# Editing a nanobody against a YceI family protein

The target is a YceI family protein from Streptosporangiaceae.

Target sequence, possibly a single domain: MDDYLIDPGRSTIRFRTRALFGLLPVRGTFMIGRGTISVRDPLEDSSVVVQIPAGTFTSGLRMRDRHVRAADFLDVHSHPTMSFRGRLPEQGQAPTALHGHLTVREVGRPLSLALLSVTSTDTLLTADATATIDRYAFGLTKGRCMAARHLKIAIQIVATRNT

Starting nanobody, numbered sequentially along the chain: QVQLQESGGGLVQAGGSLRLSCAASGSVSDLYGMGWYRQAPGKEREFVATITDGGSTNYADSVKGRFTISRDNAKNTVYLQMNSLKPEDTAVYYCAVVGLRVGGRISFNLYWGQGTQVTVSS

Predicted structure:
Amino acid sequence: MDDYLIDPGRSTIRFRTRALFGLLPVRGTFMIGRGTISVRDPLEDSSVVVQIPAGTFTSGLRMRDRHVRAADFLDVHSHPTMSFRGRLPEQGQAPTALHGHLTVREVGRPLSLALLSVTSTDTLLTADATATIDRYAFGLTKGRCMAARHLKIAIQIVATRNT
Amino acid sequence: QVQLQESGGGLVQAGGSLRLSCAASGSVSDLYGMGWYRQAPGKEREFVATITDGGSTNYADSVKGRFTISRDNAKNTVYLQMNSLKPEDTAVYYCAVVGLRVGGRISFNLYWGQGTQVTVSS
């Protein structure tokens, strides 16, 4: 039974999408505000809980960042935090997937992360994961020419053992 | 750090058999879970079979009764006996390790092999 605290400074959430009907790649990042990874025995009882401040979105273009934070998209003022809870599936189902629930703007939807690698030691856990998010499922339907409906997510986690 | 090497893939006629092996090496402890996954061209990687260090097994519905997973804990090796092979079983087969036991404690680790091609001709 081990708990790991996600280190926001060493962890990243990267979004990739395309704009202008696929002609222009668009990239953005979010920071994790706080998160806990609970490793249990049996391993299938393990879980993760993460809070993601919506206002940490950045893409390197100030006007885009402002539009993403605005009321008709993420609405950061009214909905400052996105959250994710995940669990490993039952033994043998898809032990390389993390099945969970993402909440954006008070809308919760199932989301599975594909675990690419996980390495842990006495002091550190590192993980890489990917996901695809259908932003329309969260009511984020505006800006079709500025971002595709489906967003590719790459997640890199560094977490330290909570002693 | 754990490295996984699959072997035993190849070309076989429908109805035939193959036995896959996957050996774990490197800085290994007691391995908790080992398993097999497969990926056909144009499809997502899918679960085939898993076995825990206590011998608990699970199989995908599509392979139950035809495939048998087993392991040799002393050699850190997992096997997949594939019988009654069908063209639909054609894929790259990947070995995985999920979790280690260090002093009786489970440590969450995920390692993948490089894959071995299985081709079933009709």

Every structure and binding outcome here is predicted by computation; none is measured.

## F108→P

In the binder's CDR3 loop, F108 lies against target V39, L43, L88, L115 and V118, while its backbone hydrogen-bonds to target S120. What happens when proline replaces it?

Result: The candidate scores about level with the starting design, which remains the baseline, or best design so far. P108 touches target V39, V118 and S120, without the hydrogen bond. Perhaps a stiffer loop offsets the lost contacts.

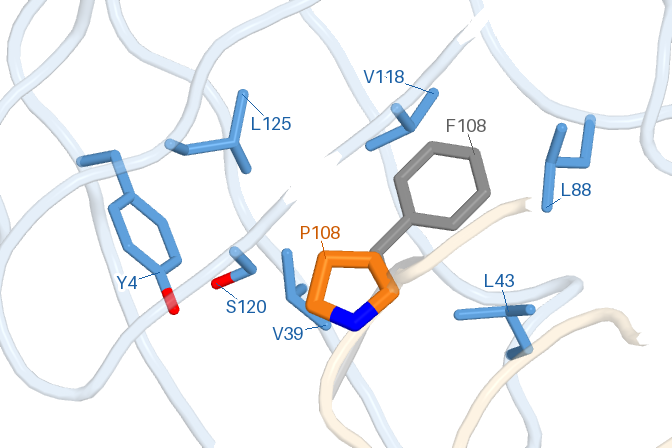
F108→P near target V39, V118 and S120, with the old side chain gray, the new one orange and target residues blue. Throughout, dashed lines are the polar contacts of just the one model drawn; the discussion ignores those that don't recur across predictions.

## Y32→F

Binder Y32, in CDR1, rests on target L43 and hydrogen-bonds to E44. How does phenylalanine, the same ring without the hydroxyl, fare?

Result: The edit is predicted to be severely damaging. No reliable binding pose emerges, suggesting that the hydroxyl's bond to target E44 helps position the nanobody.

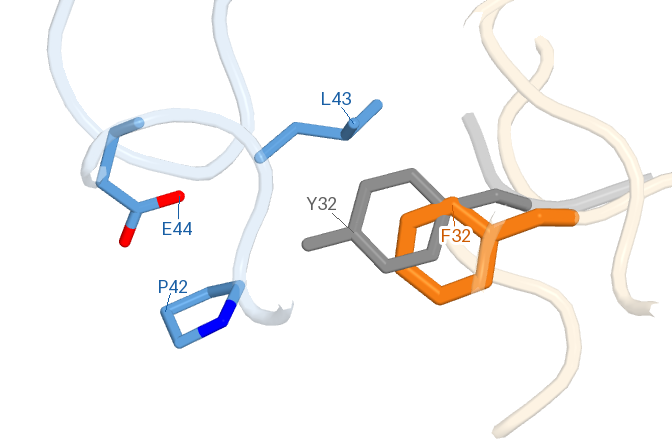
Y32→F beside target P42, L43 and E44.

## S107→T

S107, in the binder's CDR3, hydrogen-bonds to target S120. What does threonine's extra methyl group do?

Result: It is predicted to be tolerated, with no clear gain, so the baseline stands. T107 only grazes target S120, which implies that the original bond contributes little.

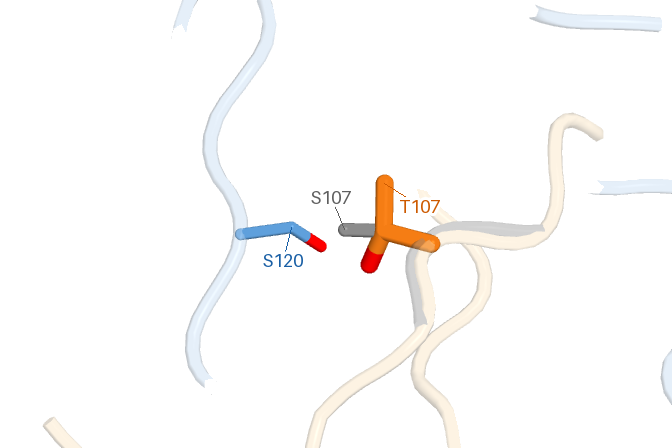
S107→T next to target S120.

## G104→S

Binder G104, also in CDR3, makes faint contact with target D41. What follows from giving it serine's small polar side chain?

Result: This candidate scores below the baseline. S104 finds no lasting partner, and binder I106 loses contact with target P42. Glycine may permit a loop shape that serine disfavors.

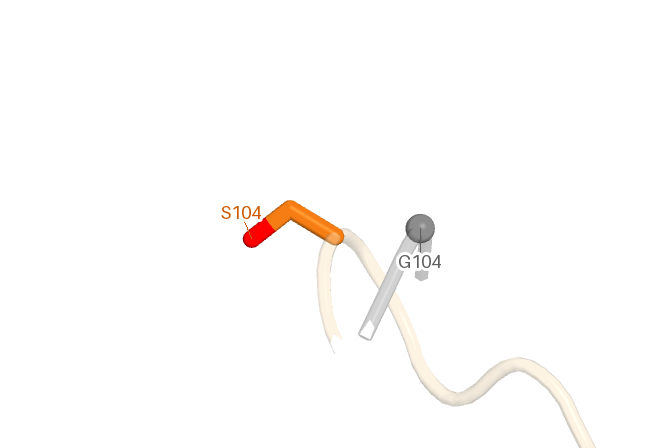
G104→S, with no target residue near enough to draw.

## V98→E

Near the start of CDR3, binder V98 sits against target P95. How does the interface respond to glutamate here?

Result: The candidate scores far below the baseline, and the complex cannot be modelled with confidence. A likely cause is the cost of burying a charge against proline's nonpolar ring.

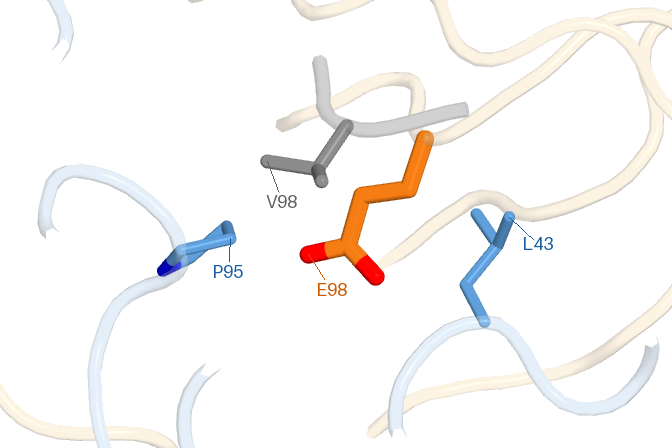
V98→E with target L43 and P95.

## L110→V

Binder L110, in CDR3, contacts target T96, L115, S117 and V118, and forms a backbone-to-backbone hydrogen bond with V118. What if leucine is shortened to valine?

Result: Heavy damage is predicted. The backbone bond survives, but the side-chain packing disappears, and binder F108 loses target L115. Valine, branching close to the backbone, probably cannot reach across this target strand.

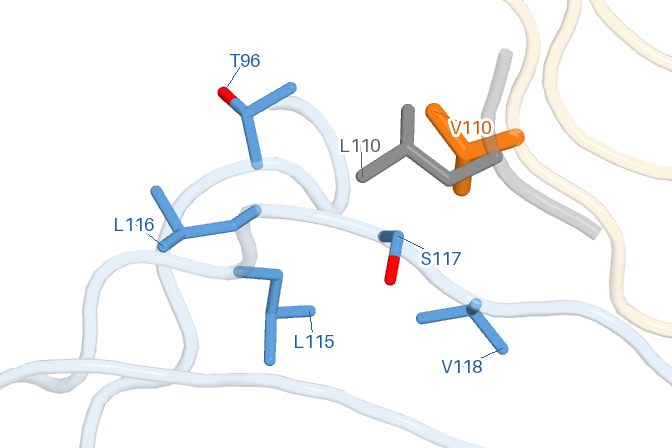
L110→V alongside target T96, L115, S117 and V118.

## F108→R

Return to binder F108, among target V39, L43, L88, L115 and V118. What would you expect from arginine?

Result: This edit scores far below the baseline and yields no convincing pose. Since proline is tolerated, losing the ring is an unlikely explanation. Placing a charge among hydrophobic side chains is the more plausible one.

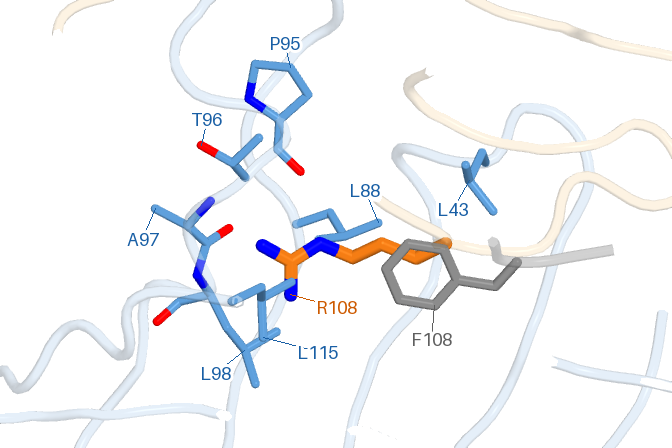
F108→R overlaid on the baseline pose, near target L43, L88, P95 and L115.

## Y32→L

Consider binder Y32 again, with its packing against target L43 and its bond to E44. How does leucine compare?

Result: Leucine is predicted to be very damaging. It hardly reaches target L43, binder I106 loses target P42 and L43, and binder N58 loses its bond to the target Q91 backbone. Both replacements at position 32 lack the hydroxyl, so hydrophobicity alone appears insufficient.

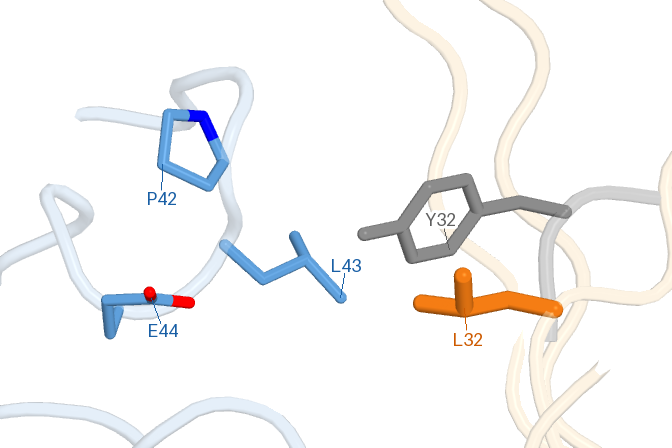
Y32→L with target P42, L43 and E44.

## F108→W

Binder F108 occupies the hydrophobic patch around target V39, L88 and V118. What happens with tryptophan's larger ring system?

Result: The candidate roughly ties with the baseline and is not adopted. W108 keeps phenylalanine's contacts and adds target I37 and L125, but binder L110 loses target L115 and S117. The gains and losses may cancel.

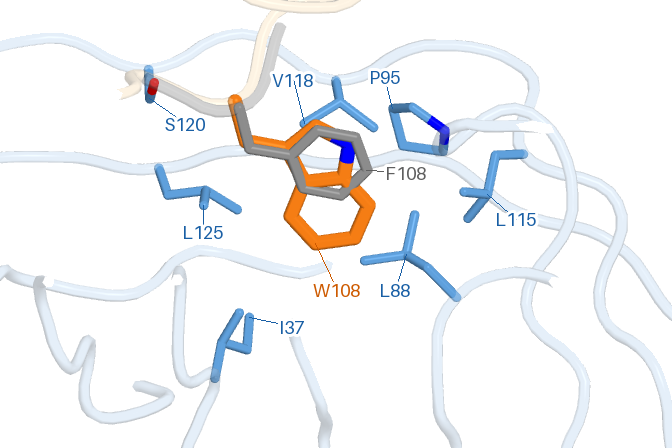
F108→W among target I37, L88, L115, V118 and L125.

## S107→R

Binder S107 offers a short hydrogen-bonding side chain to target S120. What if it becomes a long, positively charged arginine?

Result: The edit is predicted to be advantageous, and this candidate becomes the baseline. R107 lies along target T121 and D122 and forms a salt bridge with D122. Reaching that acidic loop residue, which neither serine nor threonine does, probably explains the gain.

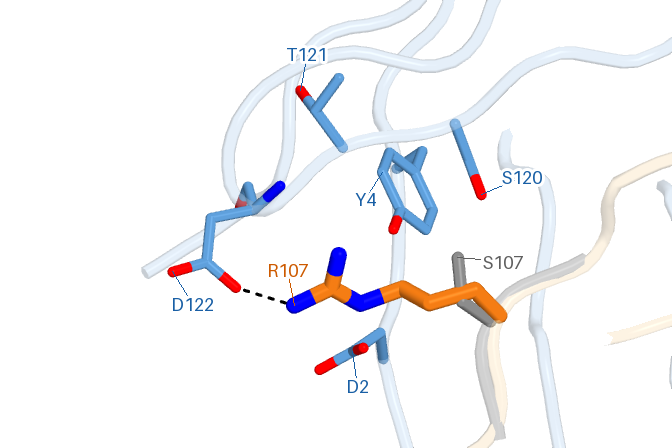
S107→R near target S120, T121 and D122.

## R105→Y

Binder R105, in CDR3, forms a salt bridge with target D2 but also sits near the like charge of target R161. How does neutral tyrosine change the balance?

Result: It scores far below the new baseline, with no dependable pose. The attraction to target D2 seems to matter more than any relief from repulsion.

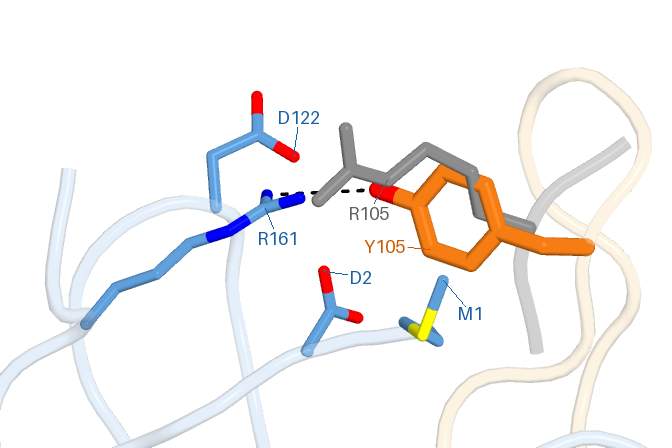
R105→Y with target M1, D2, D122 and R161.

## G99→M

In CDR3, binder G99 just brushes target L43. What does methionine's long, nonpolar side chain do here?

Result: The edit is predicted to be damaging. M99 makes no consistent target contact, and the pose shifts. Binder Y37 and T50 gain hydrogen bonds, but Y32 loses its bond to target E44. The added bulk may be incompatible with the original fit.

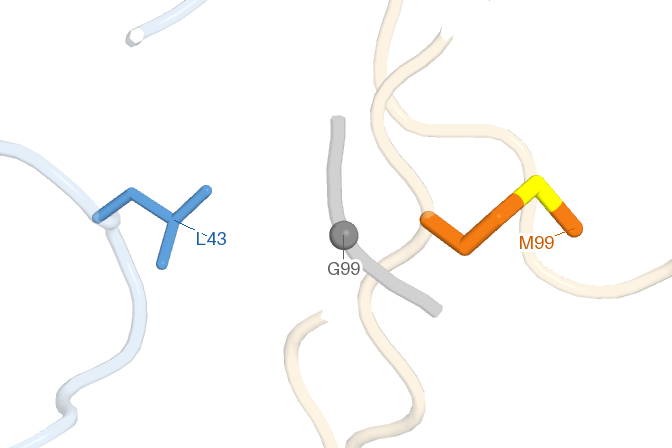
G99→M beside target L43.

## T50→L

Binder T50, in CDR2, meets G92 and P95 in a target loop. What comes of swapping it for leucine?

Result: The candidate scores above the baseline and replaces it. L50 touches target P95, as binder F47 now does, while binder Y37 gains a hydrogen bond to target T96 and N58 one to the target G92 backbone. Some packing is lost, including that of binder V98 on target P95. The benefit may come from neighbors resettling along this loop.

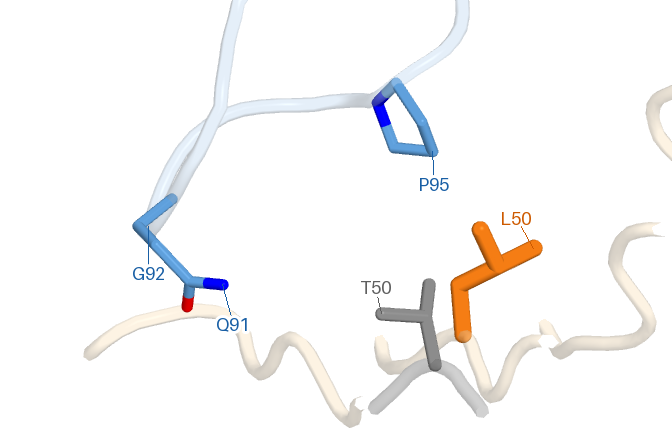
T50→L near target Q91, G92 and P95.

## G33→T/S56→I/F108→W

Binder G33 in CDR1 and S56 in CDR2 have no stable target contacts, while F108 sits in the hydrophobic patch. How do threonine, isoleucine and tryptophan, respectively, fare together?

Result: The combination is predicted to be advantageous, and all three edits enter the baseline. T33 skims target E44 and P95, and I56 rests on target Q91, to which binder Y32 now hydrogen-bonds. W108 adds target I37, S46, V48 and L98 while losing L115. Broader packing may explain the gain, but no single edit can be credited; tryptophan alone is neutral on the starting design.

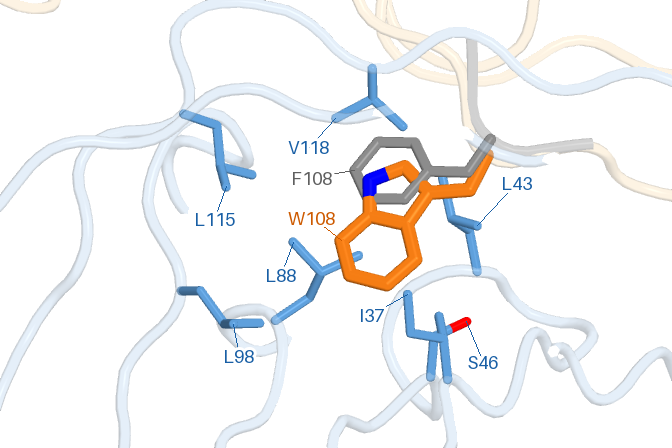
F108→W among target I37, L43, S46, L88, L98 and V118.

## T33→A/I56→L/L110→S

Binder T33 lightly touches target E44 and P95, I56 meets target Q91, and L110 covers target L115, S117 and V118. What happens with alanine, leucine and serine in their places?

Result: Together they score below the baseline. A33 has no steady contact, while L56 touches target Q91 and G92. S110 keeps the backbone bond to target V118 and adds another hydrogen bond there, but loses leucine's packing. That loss is a reasonable suspect given L110→V, though the edits are not separated here.

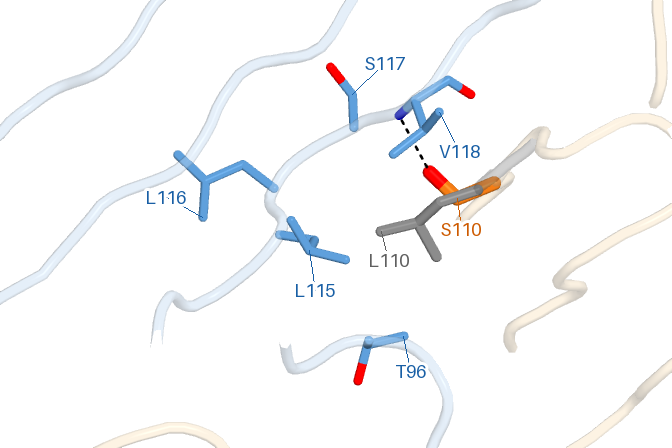
L110→S alongside target T96, L115, S117 and V118.

## I106→Q

Binder I106, in CDR3, leans on target D41 and L43. How does polar glutamine fare on this mixed surface?

Result: The prediction is strongly damaging, and no trustworthy pose is found. Nonpolar contact with target L43 may be what holds this part of the loop in place.

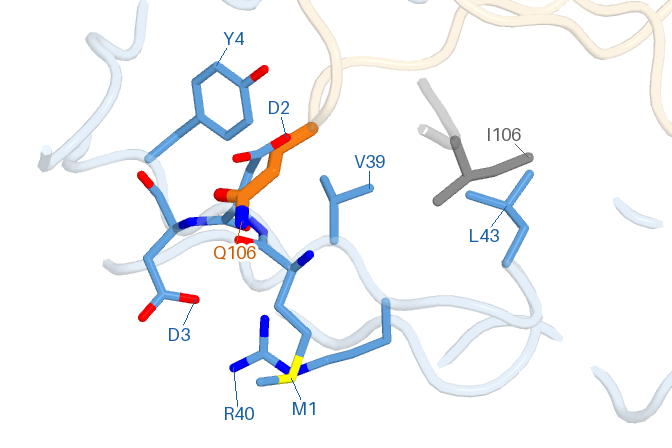
I106→Q overlaid on the baseline pose, near target D2, V39, R40 and L43.

## V98→L

In the current baseline, binder V98 again touches target P95. What about leucine, still nonpolar but larger?

Result: It scores below the baseline. The new leucine reaches both L43 and P95 on the target, and binder L110 gains target T96. These added contacts do not explain the decline.

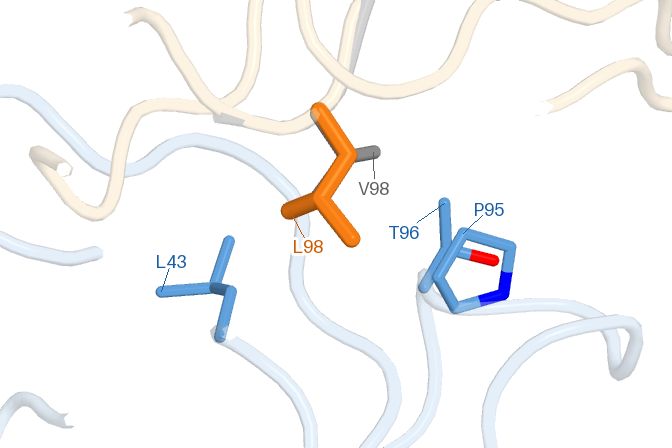
V98→L with target L43, P95 and T96.

## L50→F/T52→E/G99→P

In the binder's CDR2, L50 now lies against target G92 and Q93, and T52 against target Q91; in CDR3, G99 grazes target L43. What do phenylalanine, glutamate and proline do at these positions?

Result: The candidate scores far below the baseline and has no credible pose. Crowding, a poorly accommodated charge or a constrained backbone could each be responsible.

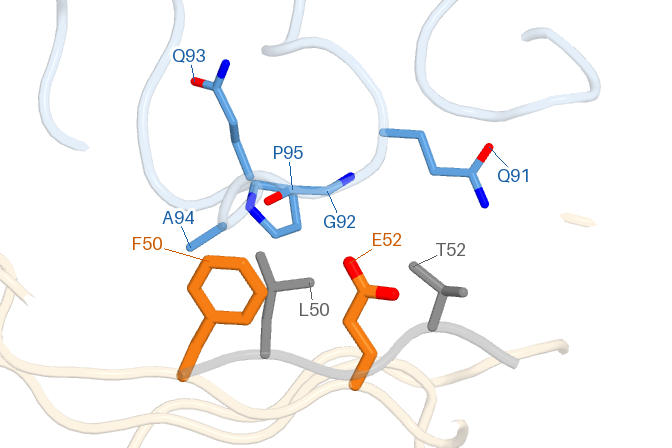
L50→F/T52→E beside target Q91, G92, Q93, A94 and P95.

## The final design: G33→T/T50→L/S56→I/S107→R/F108→W

The best design overall scores far above the starting nanobody, and its interface is predicted with confidence.

Final sequence: QVQLQESGGGLVQAGGSLRLSCAASGSVSDLYTMGWYRQAPGKEREFVALITDGGITNYADSVKGRFTISRDNAKNTVYLQMNSLKPEDTAVYYCAVVGLRVGGRIRWNLYWGQGTQVTVSS

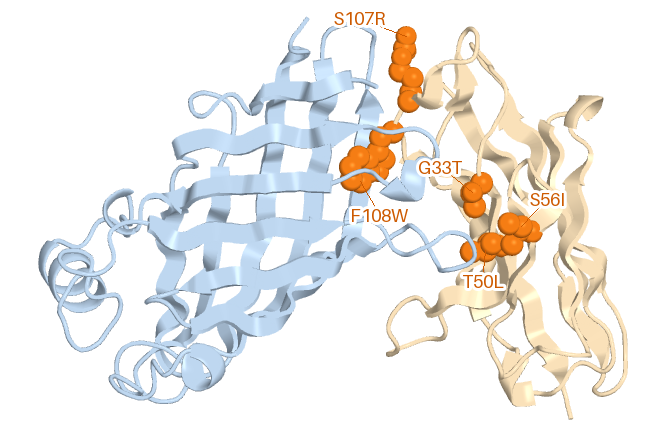
The whole final complex, with the target pale blue, the binder pale orange and side chains that differ from the start as orange spheres.

## What this target wants from a binder

The predictions favor a CDR3 that brings nonpolar side chains to the target's hydrophobic patch around L43, L88 and V118. Binder position 108 accepts phenylalanine, tryptophan or even proline, but not arginine. Its neighbors appear more particular: leucine is favored at 110, where backbone pairing alone seems insufficient, isoleucine at 106, and compact valine at 98.

Around that patch, the predictions favor specific polar partners: binder Y32 with its hydroxyl toward target E44, R105 facing target D2, and R107 reaching target D122. Along the target loop from Q91 to T96, they favor leucine at binder position 50, with T33 and I56 supported only as a group with W108.

They argue against putting charged or polar groups in the nonpolar sites, removing the binder's Y32 hydroxyl or R105 charge, and replacing its glycines at 99 and 104. Extra contacts alone do not ensure better predicted binding, so judge each edit by its chemical fit and by what happens to its neighbors.